Mutating a nanobody against a CENP-V/GFA domain

The target was a eukaryotic CENP-V/GFA domain-containing protein, possibly one domain of it: MVTTAGKCHCGGLQWEITTEETPVHILCHCSACKLIGGGEYTLNLIVPKDNCKITSETQPNVYTYKGDSGNDVQCFYCPKCTSHPWHYQTVNADNYVVRTALLEGADKFNVAAEVYMKEKFEFQPKIAEAAFETVPPS

The starting nanobody, numbered sequentially along its chain, was: QVQLQESGGGLVQAGGSLRLSCAVSGIGGRANVAYWYRQAPGKQRELVAIIIGQYLIFYADSAKGRFTISRDNTKNTVYLQMDNLKPEDTAVYYCNARKGKKSYWGQGTQVTVSS

The two are predicted to dock like this:
Amino acid sequence: MVTTAGKCHCGGLQWEITTEETPVHILCHCSACKLIGGGEYTLNLIVPKDNCKITSETQPNVYTYKGDSGNDVQCFYCPKCTSHPWHYQTVNADNYVVRTALLEGADKFNVAAEVYMKEKFEFQPKIAEAAFETVPPS
Amino acid sequence: QVQLQESGGGLVQAGGSLRLSCAVSGIGGRANVAYWYRQAPGKQRELVAIIIGQYLIFYADSAKGRFTISRDNTKNTVYLQMDNLKPEDTAVYYCNARKGKKSYWGQGTQVTVSS
């Protein structure tokens, strides 16, 4: 098992995830990811909730919206600097979707797949051979 | 020294089932990410399924509801259970494993679905 730490920009919110191996990135081009994140895509990994914990005294705030399936999506963020450790989808109740870009060593993680290719900005090159036009429910 | 060996392909009637196996050796631990791809004659190779760790699984639309990817980490083996097979599933099926920057491919196993 590998434990990987994450922290927000101001350092006040800190977390850890535990995975069997070094984390990988799933690159998501969906419109919600772009709007919430402000970039061309986000980097993600689905991790069981029991393997994710906030390690700081500061706890995250929550922003809730309705996903494509009509179910709630809860975005957790630092109350001071707004960095986003993970989101929770009620349709996928046992897991968090962790923002892997904020983890220590993230520049070394492989990109395992790209999802929502139909919403990829035209100028972005395809990064991973494994790519899906859509996929996971939100 | 990394080797991926697919097995379990063959000829099956439409509506039938096959279970493909991909034994991974020489990779130094486990491949965190494993994939199944397929390539039909005259077509581009297409992604069928991904498994990351034990929990994260994605399927192509053509495979959803019919195919199941799984793995046995004690045997370092990845599986593809294929149910309700259709003639359009006829292809050479390849497993792929990634570790670090390297990608490793098997030689493929032929699946032929007759009508």

Every structure and outcome here was computed, and none was confirmed by experiment.

We begin with Y55M+G100A, where the predicted verdict was neutral. In the nanobody's CDR2, Y55 had rested against the target's P48, while methionine found no lasting partner. In CDR3, A100 lost glycine's backbone hydrogen bond to target N110. New contacts elsewhere, including binder R30 against target E21, may have compensated. The starting design remained the parent, the best so far.

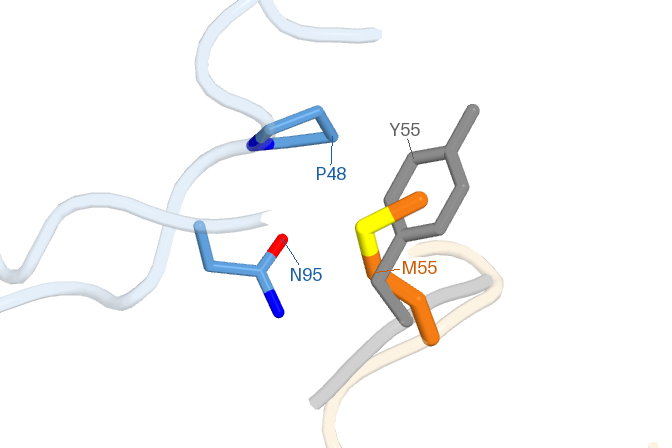
Y55M near target P48 and N95, with the old side chain gray, the new one orange and target residues blue. Only one of the repeated predictions is pictured each time, with dashes for its possible hydrogen bonds; some don't hold up in repeat predictions, and the text doesn't count them.

Predicted binding for F58R+G100Y was far weaker than the parent's, and the variant could not be placed reliably on the target. F58 in CDR2 had lain against the target's I26, F132, V135 and P136, a nonpolar patch that would suit a charged arginine poorly. But a bulky tyrosine could also have disturbed the CDR3 backbone at position 100, so neither mutation could be blamed alone.

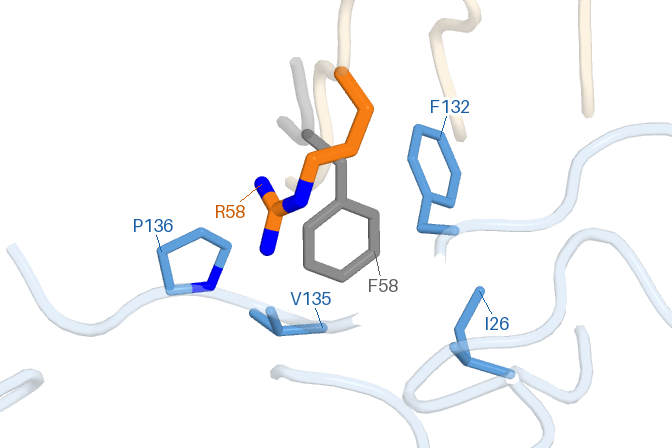
F58R with target I26, F132, V135 and P136.

According to the prediction, S103H bound far worse than the parent, again without a trustworthy binding arrangement. This CDR3 serine had made no consistent contact with the target, so the contacts did not explain the loss.

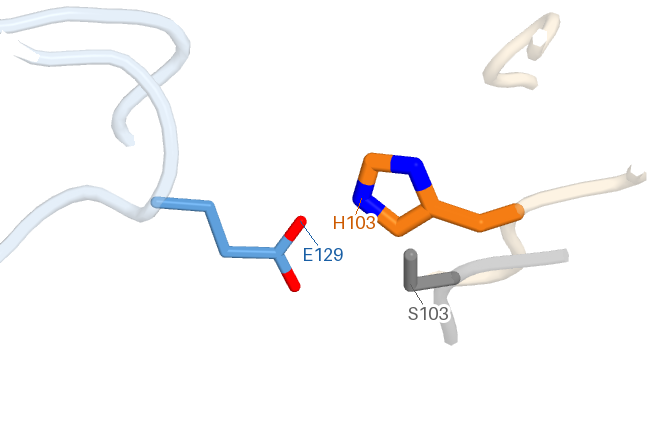
S103H near target E129.

Next, R98L raised predicted binding and became the parent. The CDR3 arginine had no stable partner, whereas leucine brushed the target's N110 and A112. Across in CDR2, Q54 gained packing and a backbone hydrogen bond with target E20. A shorter, uncharged side chain may have let the loops settle more closely.

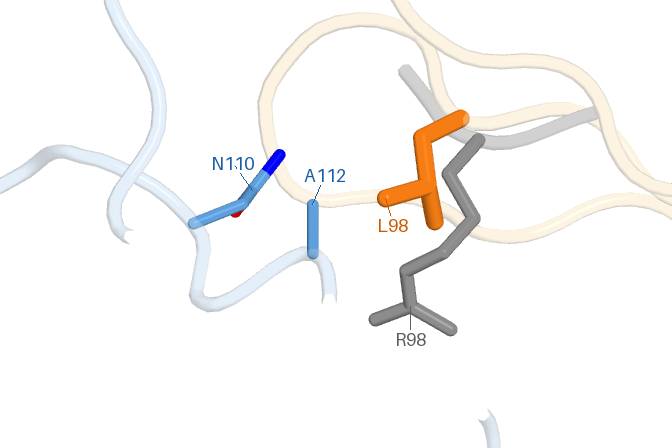
R98L with target N110 and A112.

For G53E+L98N, the computed verdict was a loss. In CDR2, G53 had only grazed target E20, while glutamate lay against the nonpolar V24 and L45. N98 made faint contact with target E129 and A130 in place of N110 and A112. The nanobody sat differently as a whole, so a charge in greasy surroundings was only one possible cause.

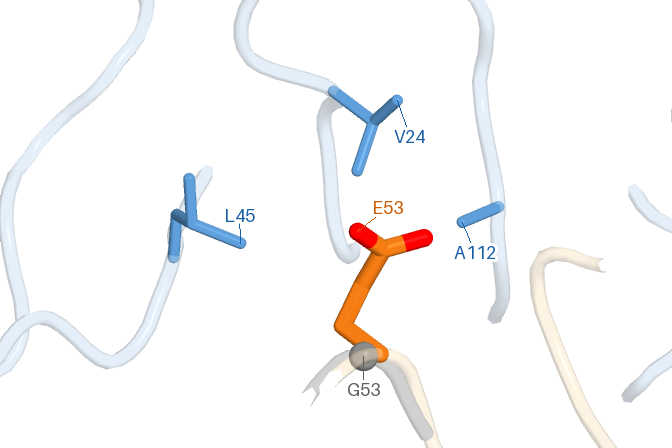
G53E with target V24, L45 and A112, the old binder laid onto the new pose.

Binding for N32Y seemed weaker than the parent's in the model. In CDR1, N32 had leaned on target E21 and hydrogen-bonded to the backbone of T22. Tyrosine instead bonded to E21 through its own backbone, and neighboring V33 lost target V24. The large ring apparently fitted less well here than the small amide.

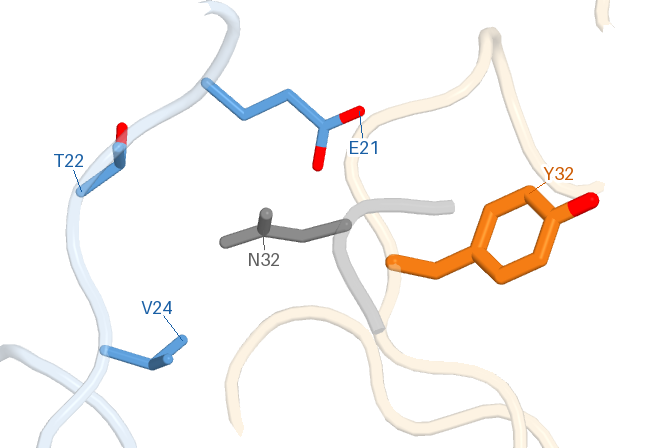
N32Y with target E21, T22 and V24.

Q54H+Y55V was also predicted to bind worse than the parent. Histidine kept only a light touch on target E20, where glutamine had both packed and bonded. Valine gave up tyrosine's contact with target P48 and its hydrogen bond to the I46 backbone. Either CDR2 mutation could have been responsible, and a new contact between binder K64 and target P137 did not make up the difference.

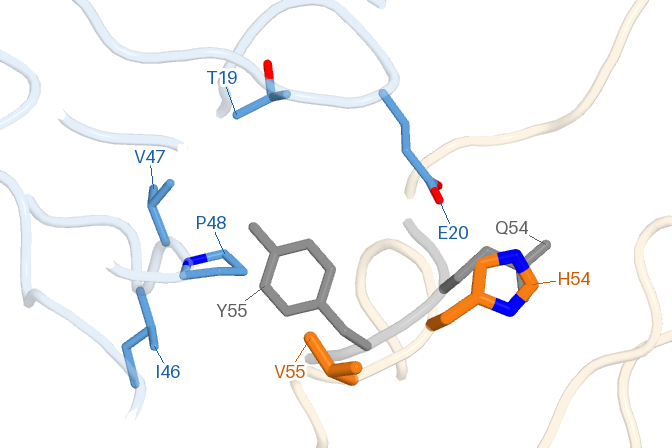
Q54H+Y55V with target T19, E20, I46, V47 and P48.

L56D+G100A, in turn, kept predicted binding steady, and the parent stayed. In CDR2, aspartate preserved leucine's contact with target I46 and added a hydrogen bond to its backbone. A100 lost the bond to target N110, but neighboring K101 supplied one. Meanwhile, the binder's N32 lost its bond to T22 and Q54 let go of E20, so gains and losses may have cancelled.

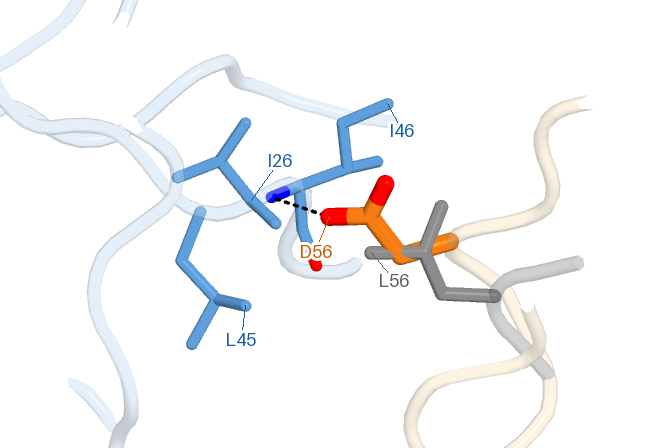
L56D with target I26, L45 and I46.

With Y35V, the predicted verdict was a loss. Y35, in CDR1, had hydrogen-bonded to the backbone of target A112 and rested on A130. Valine, short and without a hydroxyl, did neither. The binder also lost interactions with target E20, T22 and V24, suggesting that this tyrosine helped position the wider interface.

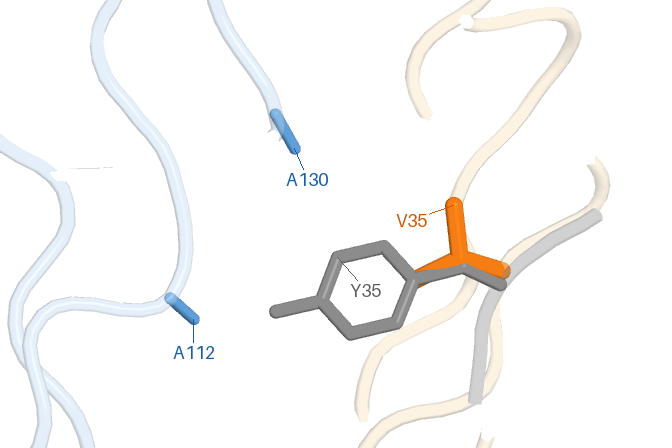
Y35V with target A112 and A130.

Predicted binding for N32Y+L56N was far stronger than the parent's, and this variant took its place. Y32 gave up asparagine's contacts with target E21 and T22 and found no regular partner. N56, however, extended leucine's contact with target I46 to I26 and L45, and hydrogen-bonded to the I46 backbone.

Recall that N32Y alone had hurt this same parent. That pointed to L56N, by itself or in cooperation with Y32. Aspartate had also bonded to that backbone, though alongside G100A and with no net gain. A neutral amide may be easier to bury among these nonpolar side chains.

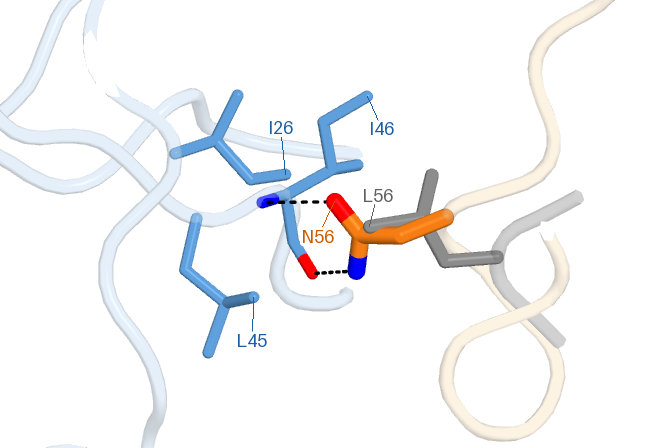
L56N with target I26, L45 and I46.

According to the prediction, Y55F bound much like the parent, which was retained. Phenylalanine rested against target P48 just as tyrosine had. Aromatic rings stack well on proline, and the hydroxyl appeared dispensable here.

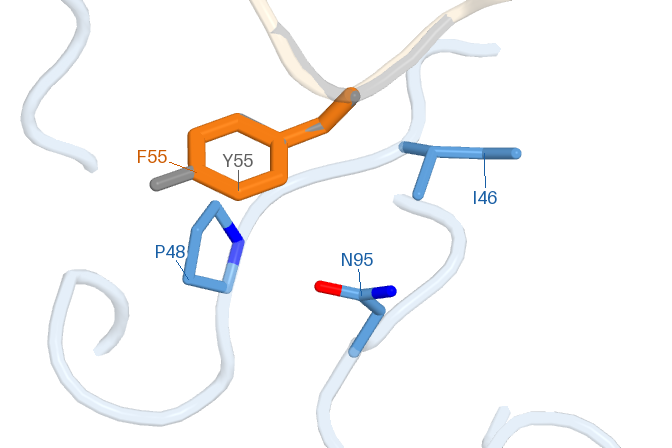
Y55F with target I46, P48 and N95.

G53M+Q54S raised predicted binding and became the parent. G53 had no consistent partner, while methionine reached the target's T19 and E21. Serine kept glutamine's hydrogen bond to target E20 and added one through its own backbone. A flexible, uncharged side chain beside a small hydrogen-bond donor plausibly suited this acidic stretch, though their contributions were never separated.

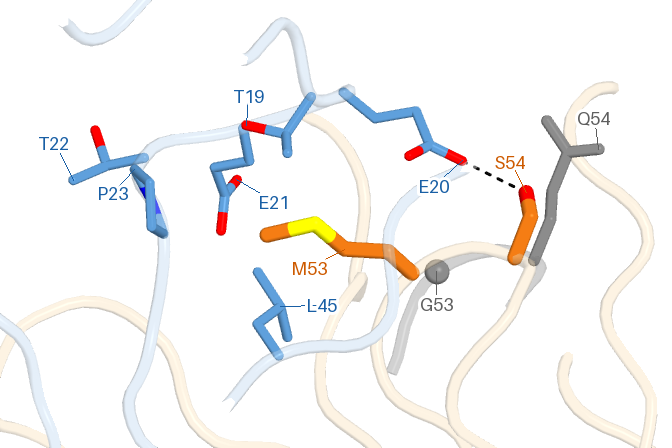
G53M+Q54S with target T19, E20, E21, T22, P23 and L45.

For Y55G, the computed verdict was a large loss. Removing the ring ended the contact with target P48 and left only a glancing touch on I46. Neighboring S54 also lost a hydrogen bond to target E20. Since methionine had been tolerated in an earlier pair without holding P48, side-chain bulk may have mattered for supporting the CDR2 loop too.

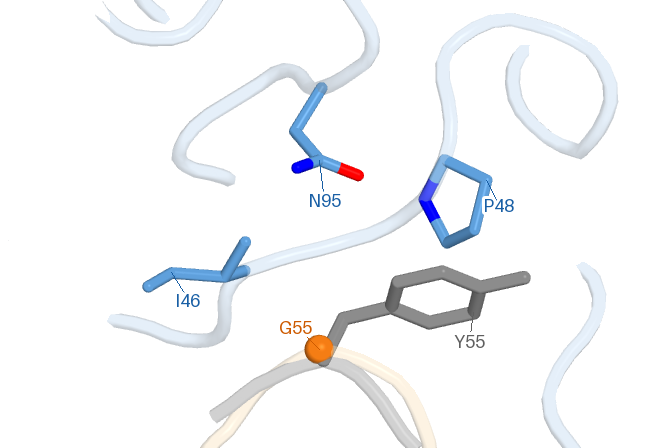
Y55G with target I46, P48 and N95.

Binding for Y35F seemed far weaker than the parent's in the model. The ring still lay against target A130, but the hydrogen bond to the A112 backbone was gone, as were the binder's contact from M53 to target T19 and its backbone bond from S54 to E20. The same removal of a hydroxyl had been harmless at position 55. Here, that hydroxyl appeared to be an anchor.

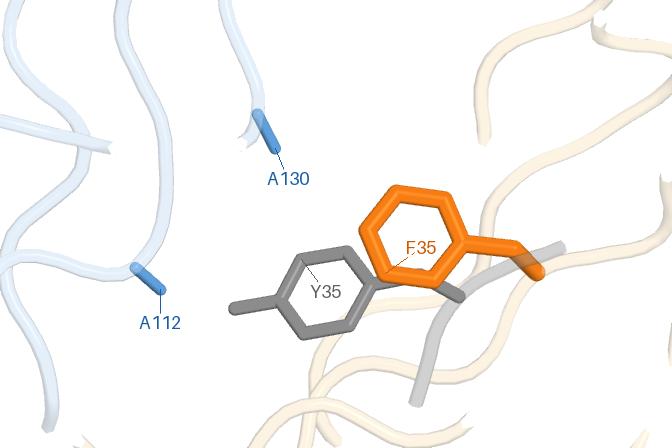
Y35F with target A112 and A130.

Y32K+Y55Q was predicted to bind worse than the parent. By now Y32 lay against target E20 and E21. Lysine contacted E21 and V24 and bonded to the T22 backbone, while Q55 kept target P48 and added I46. Both rings may have offered better packing than their flexible, polar replacements, but the contacts alone did not account for the decline.

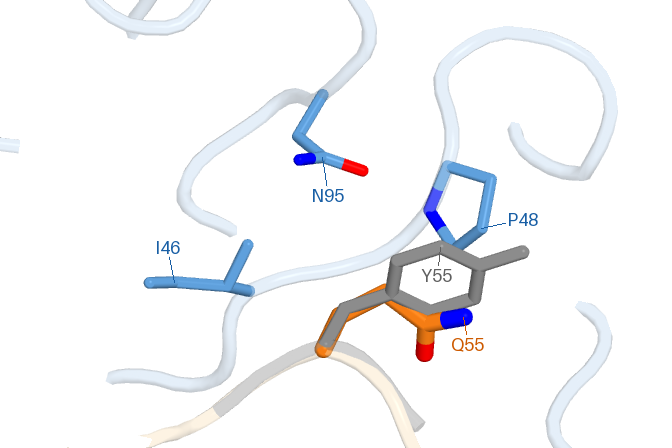
Y55Q with target I46, P48 and N95.

R30Y lowered predicted binding. This CDR1 arginine had only brushed target E21, and tyrosine made no lasting contact. Losing a positive charge near the target's acidic loop was a possible reason.

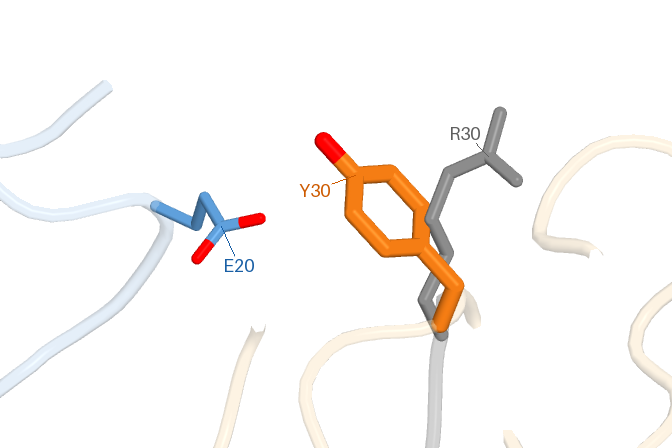
R30Y near target E20.

The best design overall was therefore the G53M+Q54S variant, carrying N32Y+G53M+Q54S+L56N+R98L relative to the start. It was predicted to bind far better than the starting nanobody, with a confidently modelled interface: QVQLQESGGGLVQAGGSLRLSCAVSGIGGRAYVAYWYRQAPGKQRELVAIIIMSYNIFYADSAKGRFTISRDNTKNTVYLQMDNLKPEDTAVYYCNALKGKKSYWGQGTQVTVSS

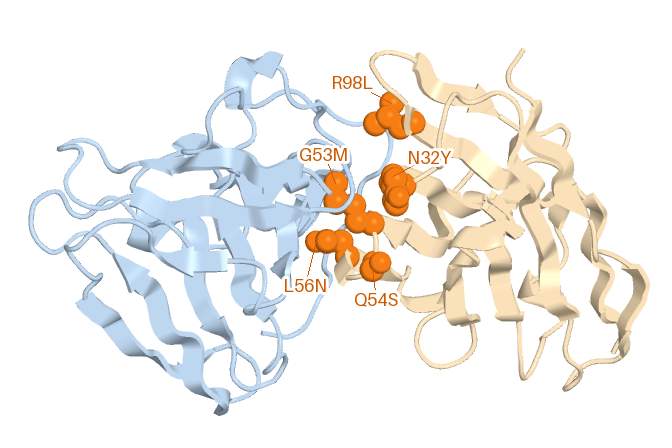
The whole final complex, with the target pale blue, the binder pale orange and side chains that differ from the start as orange spheres.

So what did this target want from a binder? The predictions favored two hydrogen bonds to its exposed backbone, from binder Y35 to A112 and from binder N56 to I46. Position 35 needed both tyrosine's reach and its hydroxyl, while a neutral amide did best at 56. Binder position 55 favored bulk, with either tyrosine or phenylalanine resting on target P48. A nonpolar group of L47, I50, I52 and F58 covered the target's surface around I26 and F132, although none of these was mutated alone.

Along the target's T19 to E21 stretch, the predictions favored the binder's M53 and S54 as a pair, with K99 forming a salt bridge to E21. Y32 also lay there, but had been favored only when introduced with N56. In CDR3, leucine at 98 suited target N110 and A112, and G100 offered a backbone bond to N110.

The changes to avoid, by these predictions, were valine or phenylalanine at binder position 35, glycine at 55, tyrosine at 30 and histidine at 103. Placing a charge against the target's nonpolar patches also looked unfavorable, though that evidence came only from paired mutations.